# Tuning a nanobody against thioredoxin

A tryptophan sits just ahead of the active-site cysteines of thioredoxin from Candidatus Midichloriaceae, offering a broad aromatic surface in a site made mostly of loops. Our binder is a nanobody (VHH) of 122 residues.

Target sequence: MLPVTDKEFKQEIEEYDGLAIVDFWAEWCGPCKAFMPILKEVTEKIEVRVKVMSMDIDENPDTPTRFGVRSIPTLMMFKKGKHIDTKVGSMQRDALEEWIKSNA

Starting nanobody: QVQLQESGGGLVQAGGSLRLSCAASGNTSSIVRMGWYRQAPGKEREFVASILRSGSTYYADSVKGRFTISRDNAKNTVYLQMNSLKPEDTAVYYCAVRTVSRGGPVELSDYWGQGTQVTVSS

A model of the two together, with the target as the first chain:
Amino acid sequence: MLPVTDKEFKQEIEEYDGLAIVDFWAEWCGPCKAFMPILKEVTEKIEVRVKVMSMDIDENPDTPTRFGVRSIPTLMMFKKGKHIDTKVGSMQRDALEEWIKSNA
Amino acid sequence: QVQLQESGGGLVQAGGSLRLSCAASGNTSSIVRMGWYRQAPGKEREFVASILRSGSTYYADSVKGRFTISRDNAKNTVYLQMNSLKPEDTAVYYCAVRTVSRGGPVELSDYWGQGTQVTVSS
């Protein structure tokens, strides 16, 4: 799962003409690190084209503030560059799959 | 729940140096990040530097190589050494501390100092 930075967020997410998910996380966040393999596995196997990127909130302070991230892990979904939904906390595999498919 | 006391601001000539200090008190055991933001007149508050509990440091591009953040864990104090100051570094500098709470998602709480003025004359 590729990282996205504050500098690249517009280009990578807001100018992306498709479905994208940003996973906000931090190195000290145990639940974030436990969830990442689940997110990677589901998005690699799902038959929906989705761009998945991670953002370290300690390295990238501007974007999390702009989008009001107040807890982690937080997933934000973007469609054709527009923020369309947010999920706070870890998700079960089935719930994550349904969330992606329903917004595709 | 966390109180912050800043010091070290002032007026300095371009090319000079200042050292900012911020002491945290109260419920400090849950602090995961200490750092500095700044706000120039008419501009939004912007990130300057941070230091994590682990000791990892992060800097805005505009200050890399000139500013150094450090921490005295025994005193719960963070320092910002500002060298090679430029007029564009003029701003109110705010100490910021992030605490976390346990939960399914980890909740983030940010605490801010009162701010200290740094003025760099040309």

Structures and outcomes alike are computed, so each verdict comes from a prediction and not from an assay. Numbering runs sequentially along each chain, with no antibody scheme.

At the start, the binder's V32 in CDR1 and V100, V106 and L108 in CDR3 gather around that tryptophan, the target's W28. V106 and L108 also form backbone hydrogen bonds with target I72 and R70, respectively. In CDR2, L52 and Y58 rest on target D58, while framework F47 meets target P61 and framework D61 pairs with target K7.

Each design changes the binder in the best design so far, called the incumbent.

## Design 1: E107I

E107, in CDR3, only grazes target R70 and S71. The prediction places E107I above the starting incumbent, and the change is carried forward.

Isoleucine is just as peripheral, so the contacts do not explain the gain. Possibly its β-branched side chain favors an extended backbone between its hydrogen-bonded neighbors.

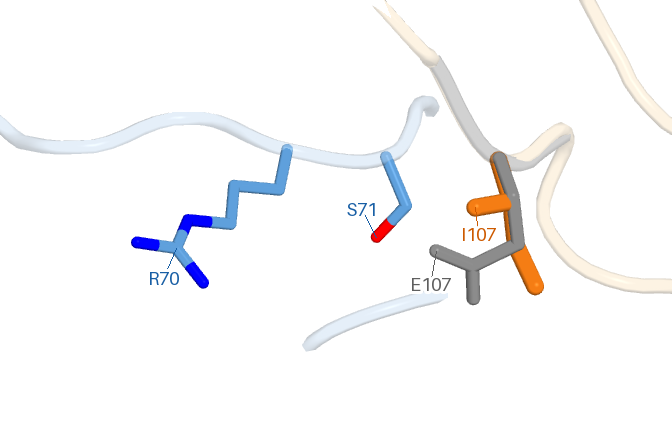
E107I beside target R70 and S71, with the old side chain gray, the new one orange and target residues blue. Only one of the repeated predictions is pictured each time, with dashes for its possible hydrogen bonds; the text counts only contacts that most of the models share.

## Design 2: Y58K and I107A

The binder's Y58 lies against target D58 and E59, while I107 brushes R70 and S71. Benchmarked against the incumbent, this variant ranks far lower for predicted binding and is dropped.

K58 packs on target E59 and hydrogen-bonds to its backbone, but leaves D58 and forms no salt bridge. A107 stays marginal, and binder K64 comes near the like-charged target K7. Losing the aromatic ring may matter, but the two changes cannot be separated.

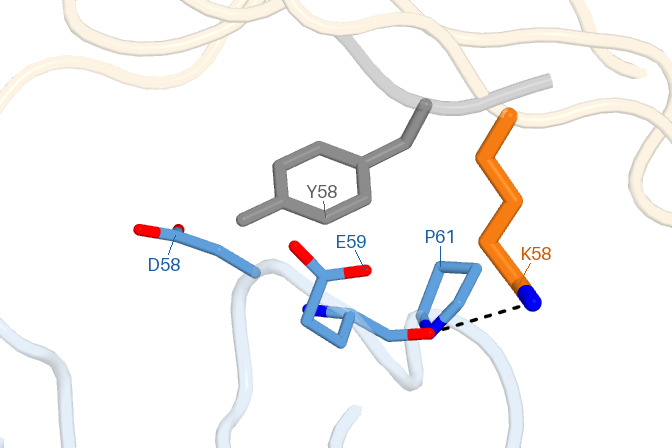
Y58K with target D58, E59 and P61.

## Design 3: P105K

P105, in CDR3, rests against target V88. With P105K, the binder is predicted to end up binding much worse, so proline stays.

Lysine touches both V88 and G89, and binder V106 picks up target C29. Added contact is no guarantee of improvement: proline restricts the backbone, and may hold this loop in a useful shape.

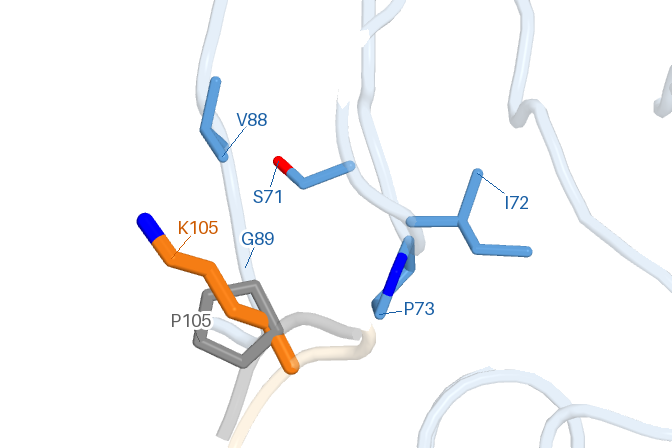
P105K with target S71, I72, P73, V88 and G89.

## Design 4: G104D

G104, in CDR3, has no side chain and hardly reaches target P31. In the presence of G104D, predicted binding appears enhanced, and this design becomes the incumbent.

Aspartate packs against target P31 and S90 and hydrogen-bonds to both the backbone and side chain of S90. Binder P105 shifts from target V88 to G89. A short polar side chain seems to give the loop an additional anchor.

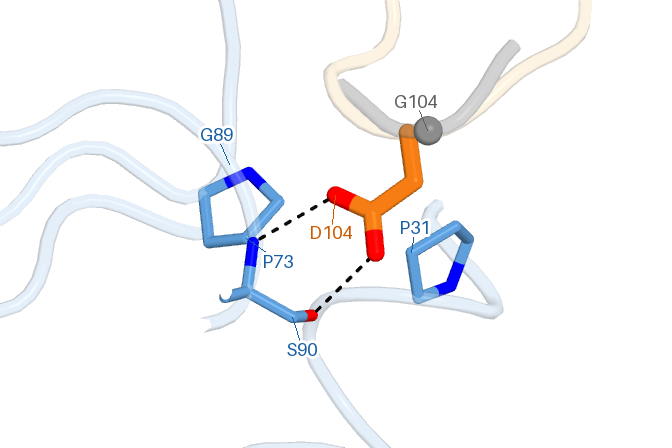
G104D with target P31, P73, G89 and S90.

## Design 5: G103M and I107G

In CDR3, G103 skims target P31 and I107 skims R70 and S71. The predicted outcome for the pair, compared with the incumbent, is a large loss, and neither change is kept.

Both new residues remain peripheral, but binder D104 stops packing on target S90 and V106 loses W28. Moving a glycine from one position to another may reshape the loop, though neither change can be blamed alone.

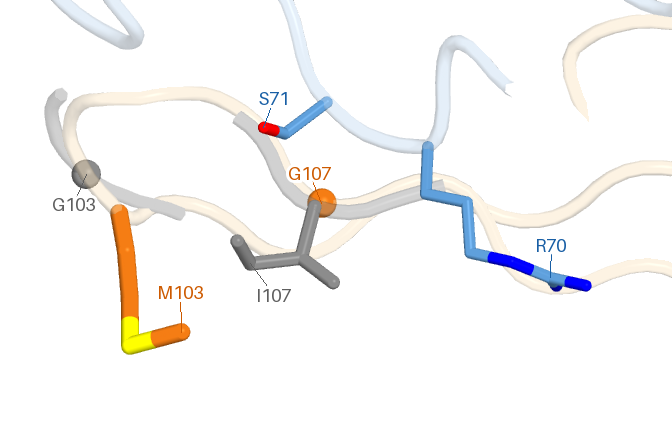
The I107G and G103M design, with target R70 and S71.

## Design 6: Y58F and L108T

Binder Y58 covers target D58 and E59. L108 packs on target W28, R70 and S71 while bonding to the R70 backbone. Modelling places the pair below the incumbent, which stands.

F58 retains only E59. T108 keeps W28 and the backbone bond and adds another hydrogen bond to the R70 backbone, but no longer packs on R70 or S71. Lost packing at either position could account for the decline.

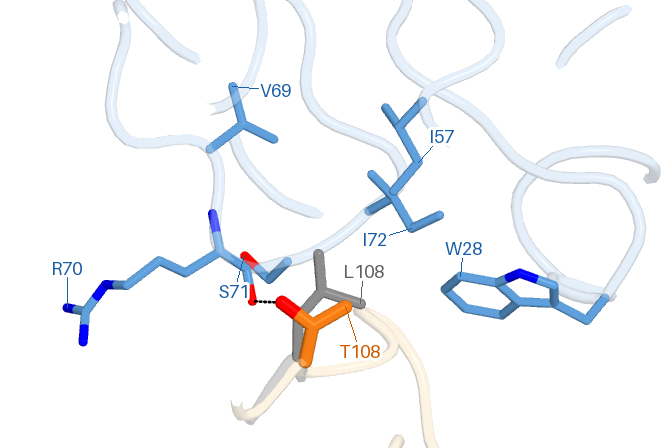
L108T with target W28, I57, R70, S71 and I72.

## Design 7: R33K

R33, in CDR1, lightly touches target D58 and P61 in the incumbent. Benchmarked against it, R33K ranks about equally for predicted binding, so arginine remains.

Lysine forms a salt bridge with target D58. Charged groups give up favorable interactions with water when they pair, which may be why the bridge brings no clear benefit.

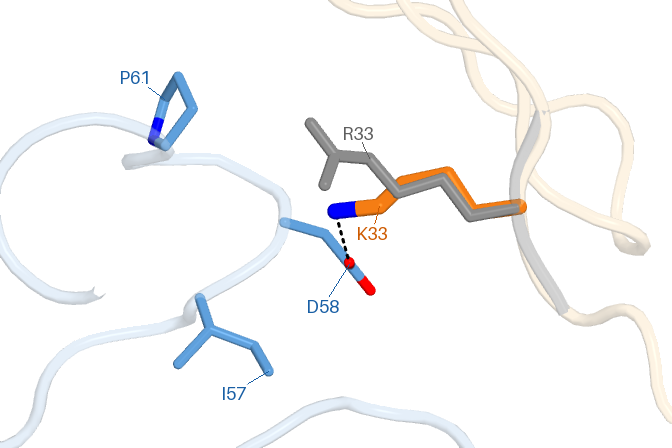
R33K with target I57, D58 and P61.

## Design 8: D104G and P105A

Binder D104 packs on target P31 and S90 and hydrogen-bonds to S90, while P105 sits against S71 and G89. With both changes, the binder is expected to bind worse, and the design is set aside.

G104 has no lasting target contact, and A105 only skims S71, I72, V88 and G89. The loss plausibly reflects a missing anchor, a looser loop, or both.

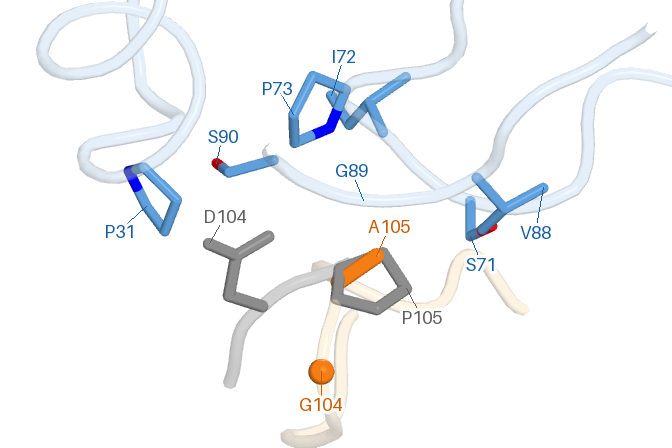
P105A and D104G with target P31, S71, V88, G89 and S90.

## Design 9: D104N and L108D

Binder D104 holds target P31 and S90, and L108 lies against W28, R70 and S71. In the presence of these changes, predicted binding appears greatly diminished, and the incumbent stays.

The model cannot place this binder reliably, so there are no contacts to interpret. Swapping acid for amide is chemically milder than swapping leucine for an acid, but this design alone cannot assign the cause.

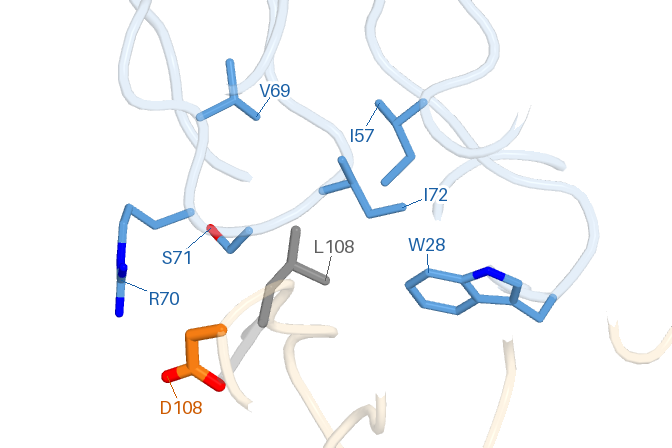
L108D from the paired design, with target W28, I57, R70 and S71.

## Design 10: L108D

Here the only change is at binder L108, with its packing on target W28, R70 and S71 and its backbone bond to R70. The predicted outcome, relative to the incumbent, is a large loss, and leucine is retained.

Again no trustworthy pose emerges, so L108D is sufficient to produce a loss like the previous one. Despite the nearby target arginine, a carboxylate probably suits the surface beside W28 poorly.

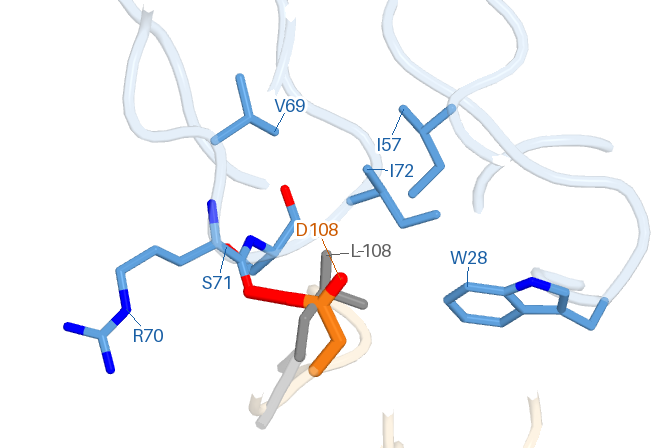
L108D alone, with target W28, I57, R70 and S71.

## Design 11: L108G

This change removes the side chain that binder L108 lays against target W28, R70 and S71. The prediction puts L108G far below the incumbent, and it is discarded.

The backbone bond to R70 survives, but the packing vanishes. A salt bridge from binder R33 to target D58 and a hydrogen bond from binder S54 to target E27 do not compensate. Leucine's nonpolar bulk appears to matter in its own right.

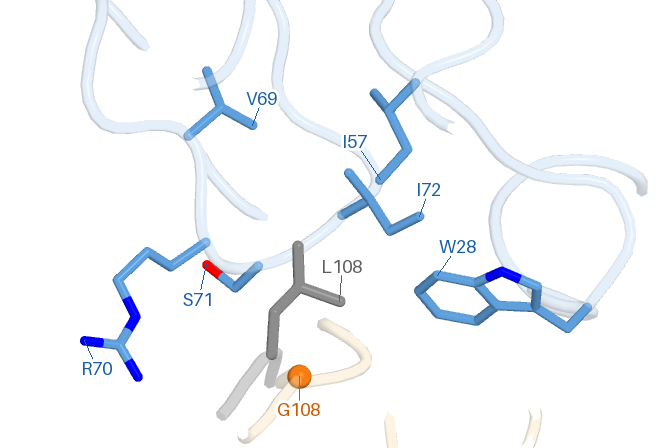
L108G with target W28, I57, R70, S71 and I72.

## Design 12: V100I

V100, in CDR3, packs against target W28. Compared with the incumbent, V100I ranks about the same for predicted binding and is not adopted.

Isoleucine makes the same contact. Both residues are β-branched and nonpolar, and the extra carbon seems to be tolerated without adding anything useful.

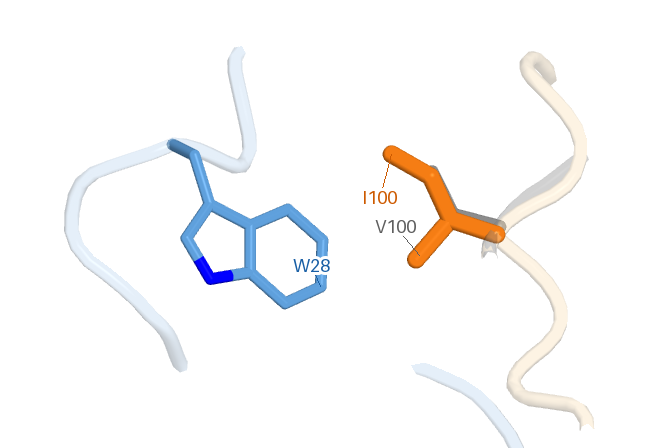
V100I beside target W28.

## Design 13: S56T and R102Y

Neither the binder's S56, in CDR2, nor its R102, in CDR3, has a persistent contact with the target. With S56T and R102Y, the binder is predicted to end up binding better, and both changes enter the incumbent.

T56 still makes no steady contact, and Y102 only brushes target W28. These contacts explain little, and the credit belongs to the pair.

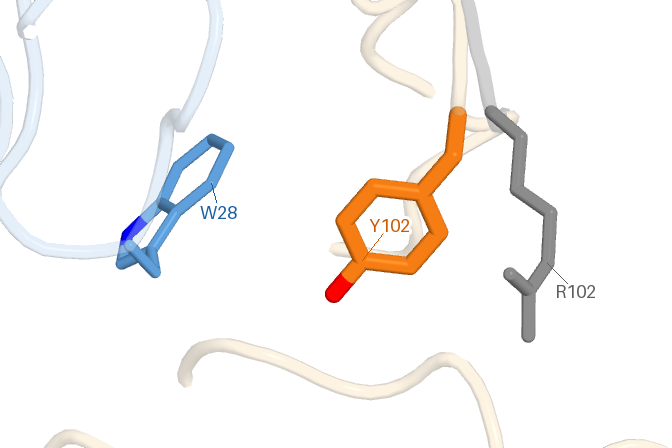
R102Y near target W28.

## Design 14: Y58H

Binder Y58, packed on target D58 and E59, now changes alone. In the presence of Y58H, predicted binding appears sharply diminished, so tyrosine stays.

Histidine keeps E59 but loses D58, as lysine and phenylalanine did. Tyrosine's long, hydroxyl-tipped ring may be what lets it span both acidic residues.

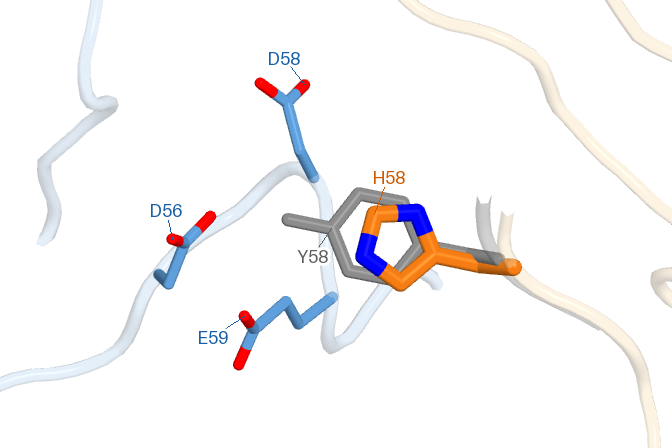
Y58H with target D56, D58 and E59.

## Design 15: D104N

Binder D104 packs on target P31 and S90 and hydrogen-bonds to S90. The predicted outcome for D104N, with the incumbent as the reference, is a wash, and aspartate is kept.

Asparagine no longer packs on S90, but preserves the P31 contact and the hydrogen bonds. This suggests that the position needs a short hydrogen-bonding group more than a negative charge.

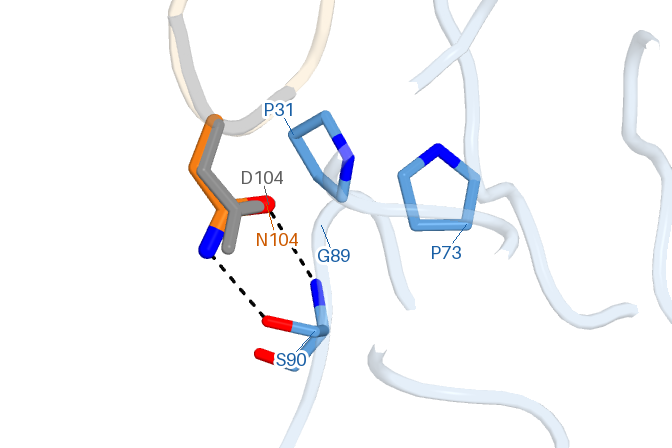
D104N with target P31, P73, G89 and S90.

## Design 16: P105L

Binder P105 nestles against target S71 and G89. Modelling places P105L far below the incumbent, and it goes no further.

Leucine packs on V88 and G89, and binder V106 and L108 gain packing on target I72. However, binder D104 loses P31 and its hydrogen bonds to S90. Since charged and nonpolar replacements both fare badly, proline's compact, rigid shape is probably what counts.

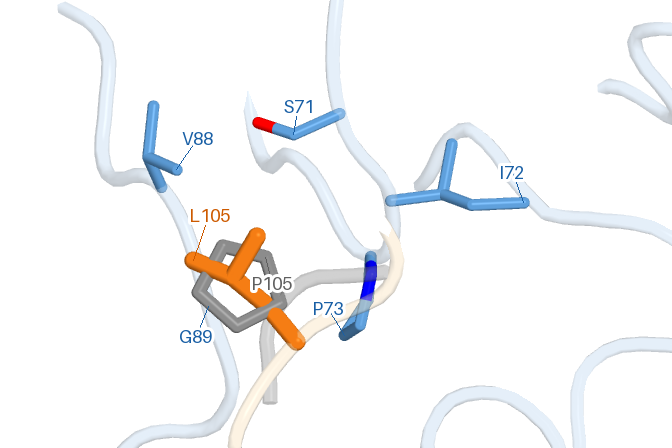
P105L with target S71, I72, P73, V88 and G89.

## Design 17: L108K

Binder L108 contacts target W28, R70 and S71 and pairs with the R70 backbone. Benchmarked against the incumbent, L108K ranks far lower for predicted binding and is rejected.

The modelled pose changes: lysine packs on target E59 and forms a salt bridge with it, abandoning all of leucine's contacts. As with aspartate, a charge seems unwelcome in leucine's place.

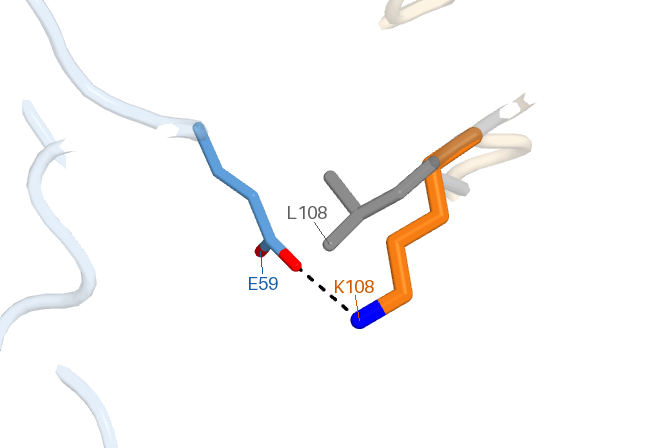
L108K with target E59, the old binder laid onto the new pose.

## Design 18: V106S

V106, in CDR3, packs on target W28, C29 and P31 and shares a backbone hydrogen bond with I72. With V106S, the binder is expected to bind much worse, so valine remains.

Serine keeps the backbone bond but loses the packing. It is probably too small and polar to cover this hydrophobic patch, and backbone pairing alone appears insufficient.

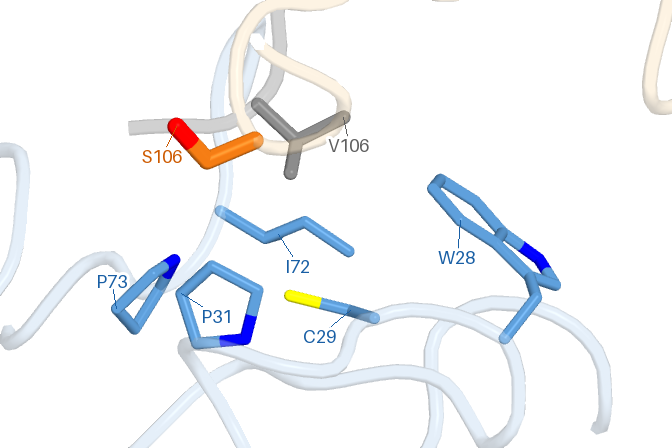
V106S with target W28, C29, P31, I72 and P73.

## Design 19: Y58W and S109P

Binder Y58 rests on target D58 and E59, whereas S109, in CDR3, has no steady target contact. In the presence of both changes, predicted binding appears greatly diminished, and the incumbent is unchanged.

No dependable pose is found. Tryptophan could be too bulky, or proline could distort the backbone next to L108, but contacts cannot settle the question.

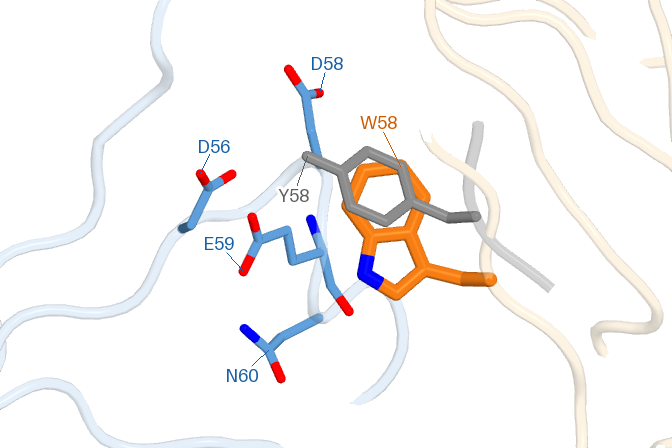
Y58W with target D56, D58, E59 and N60.

## The resulting nanobody

The best overall is design 13, carrying S56T, R102Y, G104D and E107I. It ranks far above the starting nanobody for predicted binding, and its interface is modelled with confidence. That model also shows salt bridges from binder R33 to target D58 and from binder D110 to target R70.

Final sequence: QVQLQESGGGLVQAGGSLRLSCAASGNTSSIVRMGWYRQAPGKEREFVASILRSGTTYYADSVKGRFTISRDNAKNTVYLQMNSLKPEDTAVYYCAVRTVSYGDPVILSDYWGQGTQVTVSS

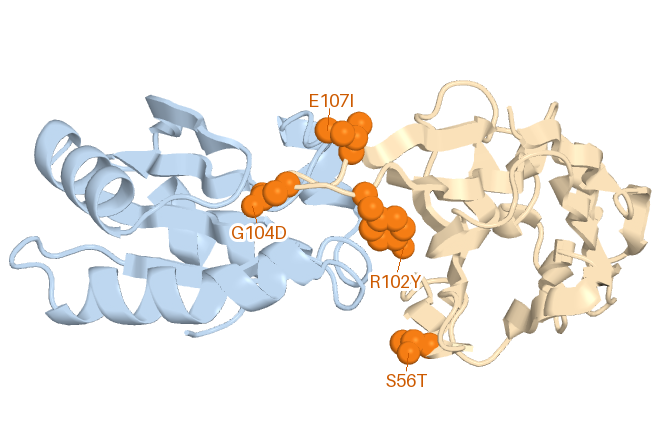
The final complex, with the target pale blue, the binder pale orange and side chains that differ from the start as orange spheres.

## What this target wants from a binder

The predictions favor nonpolar packing around target W28, supported by backbone pairing with R70 and I72. Binder V106 and L108 supply both, and shrinking them or making them charged or polar is disfavored in the designs tried, even when the backbone bonds survive. Position 100 accepts valine or isoleucine.

Further along the site, the predictions favor aspartate or asparagine at binder position 104, hydrogen-bonded to target S90, with proline beside it at 105. Against target D58 and E59 they favor tyrosine at binder position 58, although histidine is the only replacement tested alone. Position 33 takes arginine or lysine. Isoleucine at 107 and the T56 and Y102 pair are favored for reasons the contacts leave open.

Avoid trading the packing of Y58, V106 or L108, or the shape of P105, for an extra contact elsewhere. In these predictions, new salt bridges do not make up for packing lost around the tryptophan.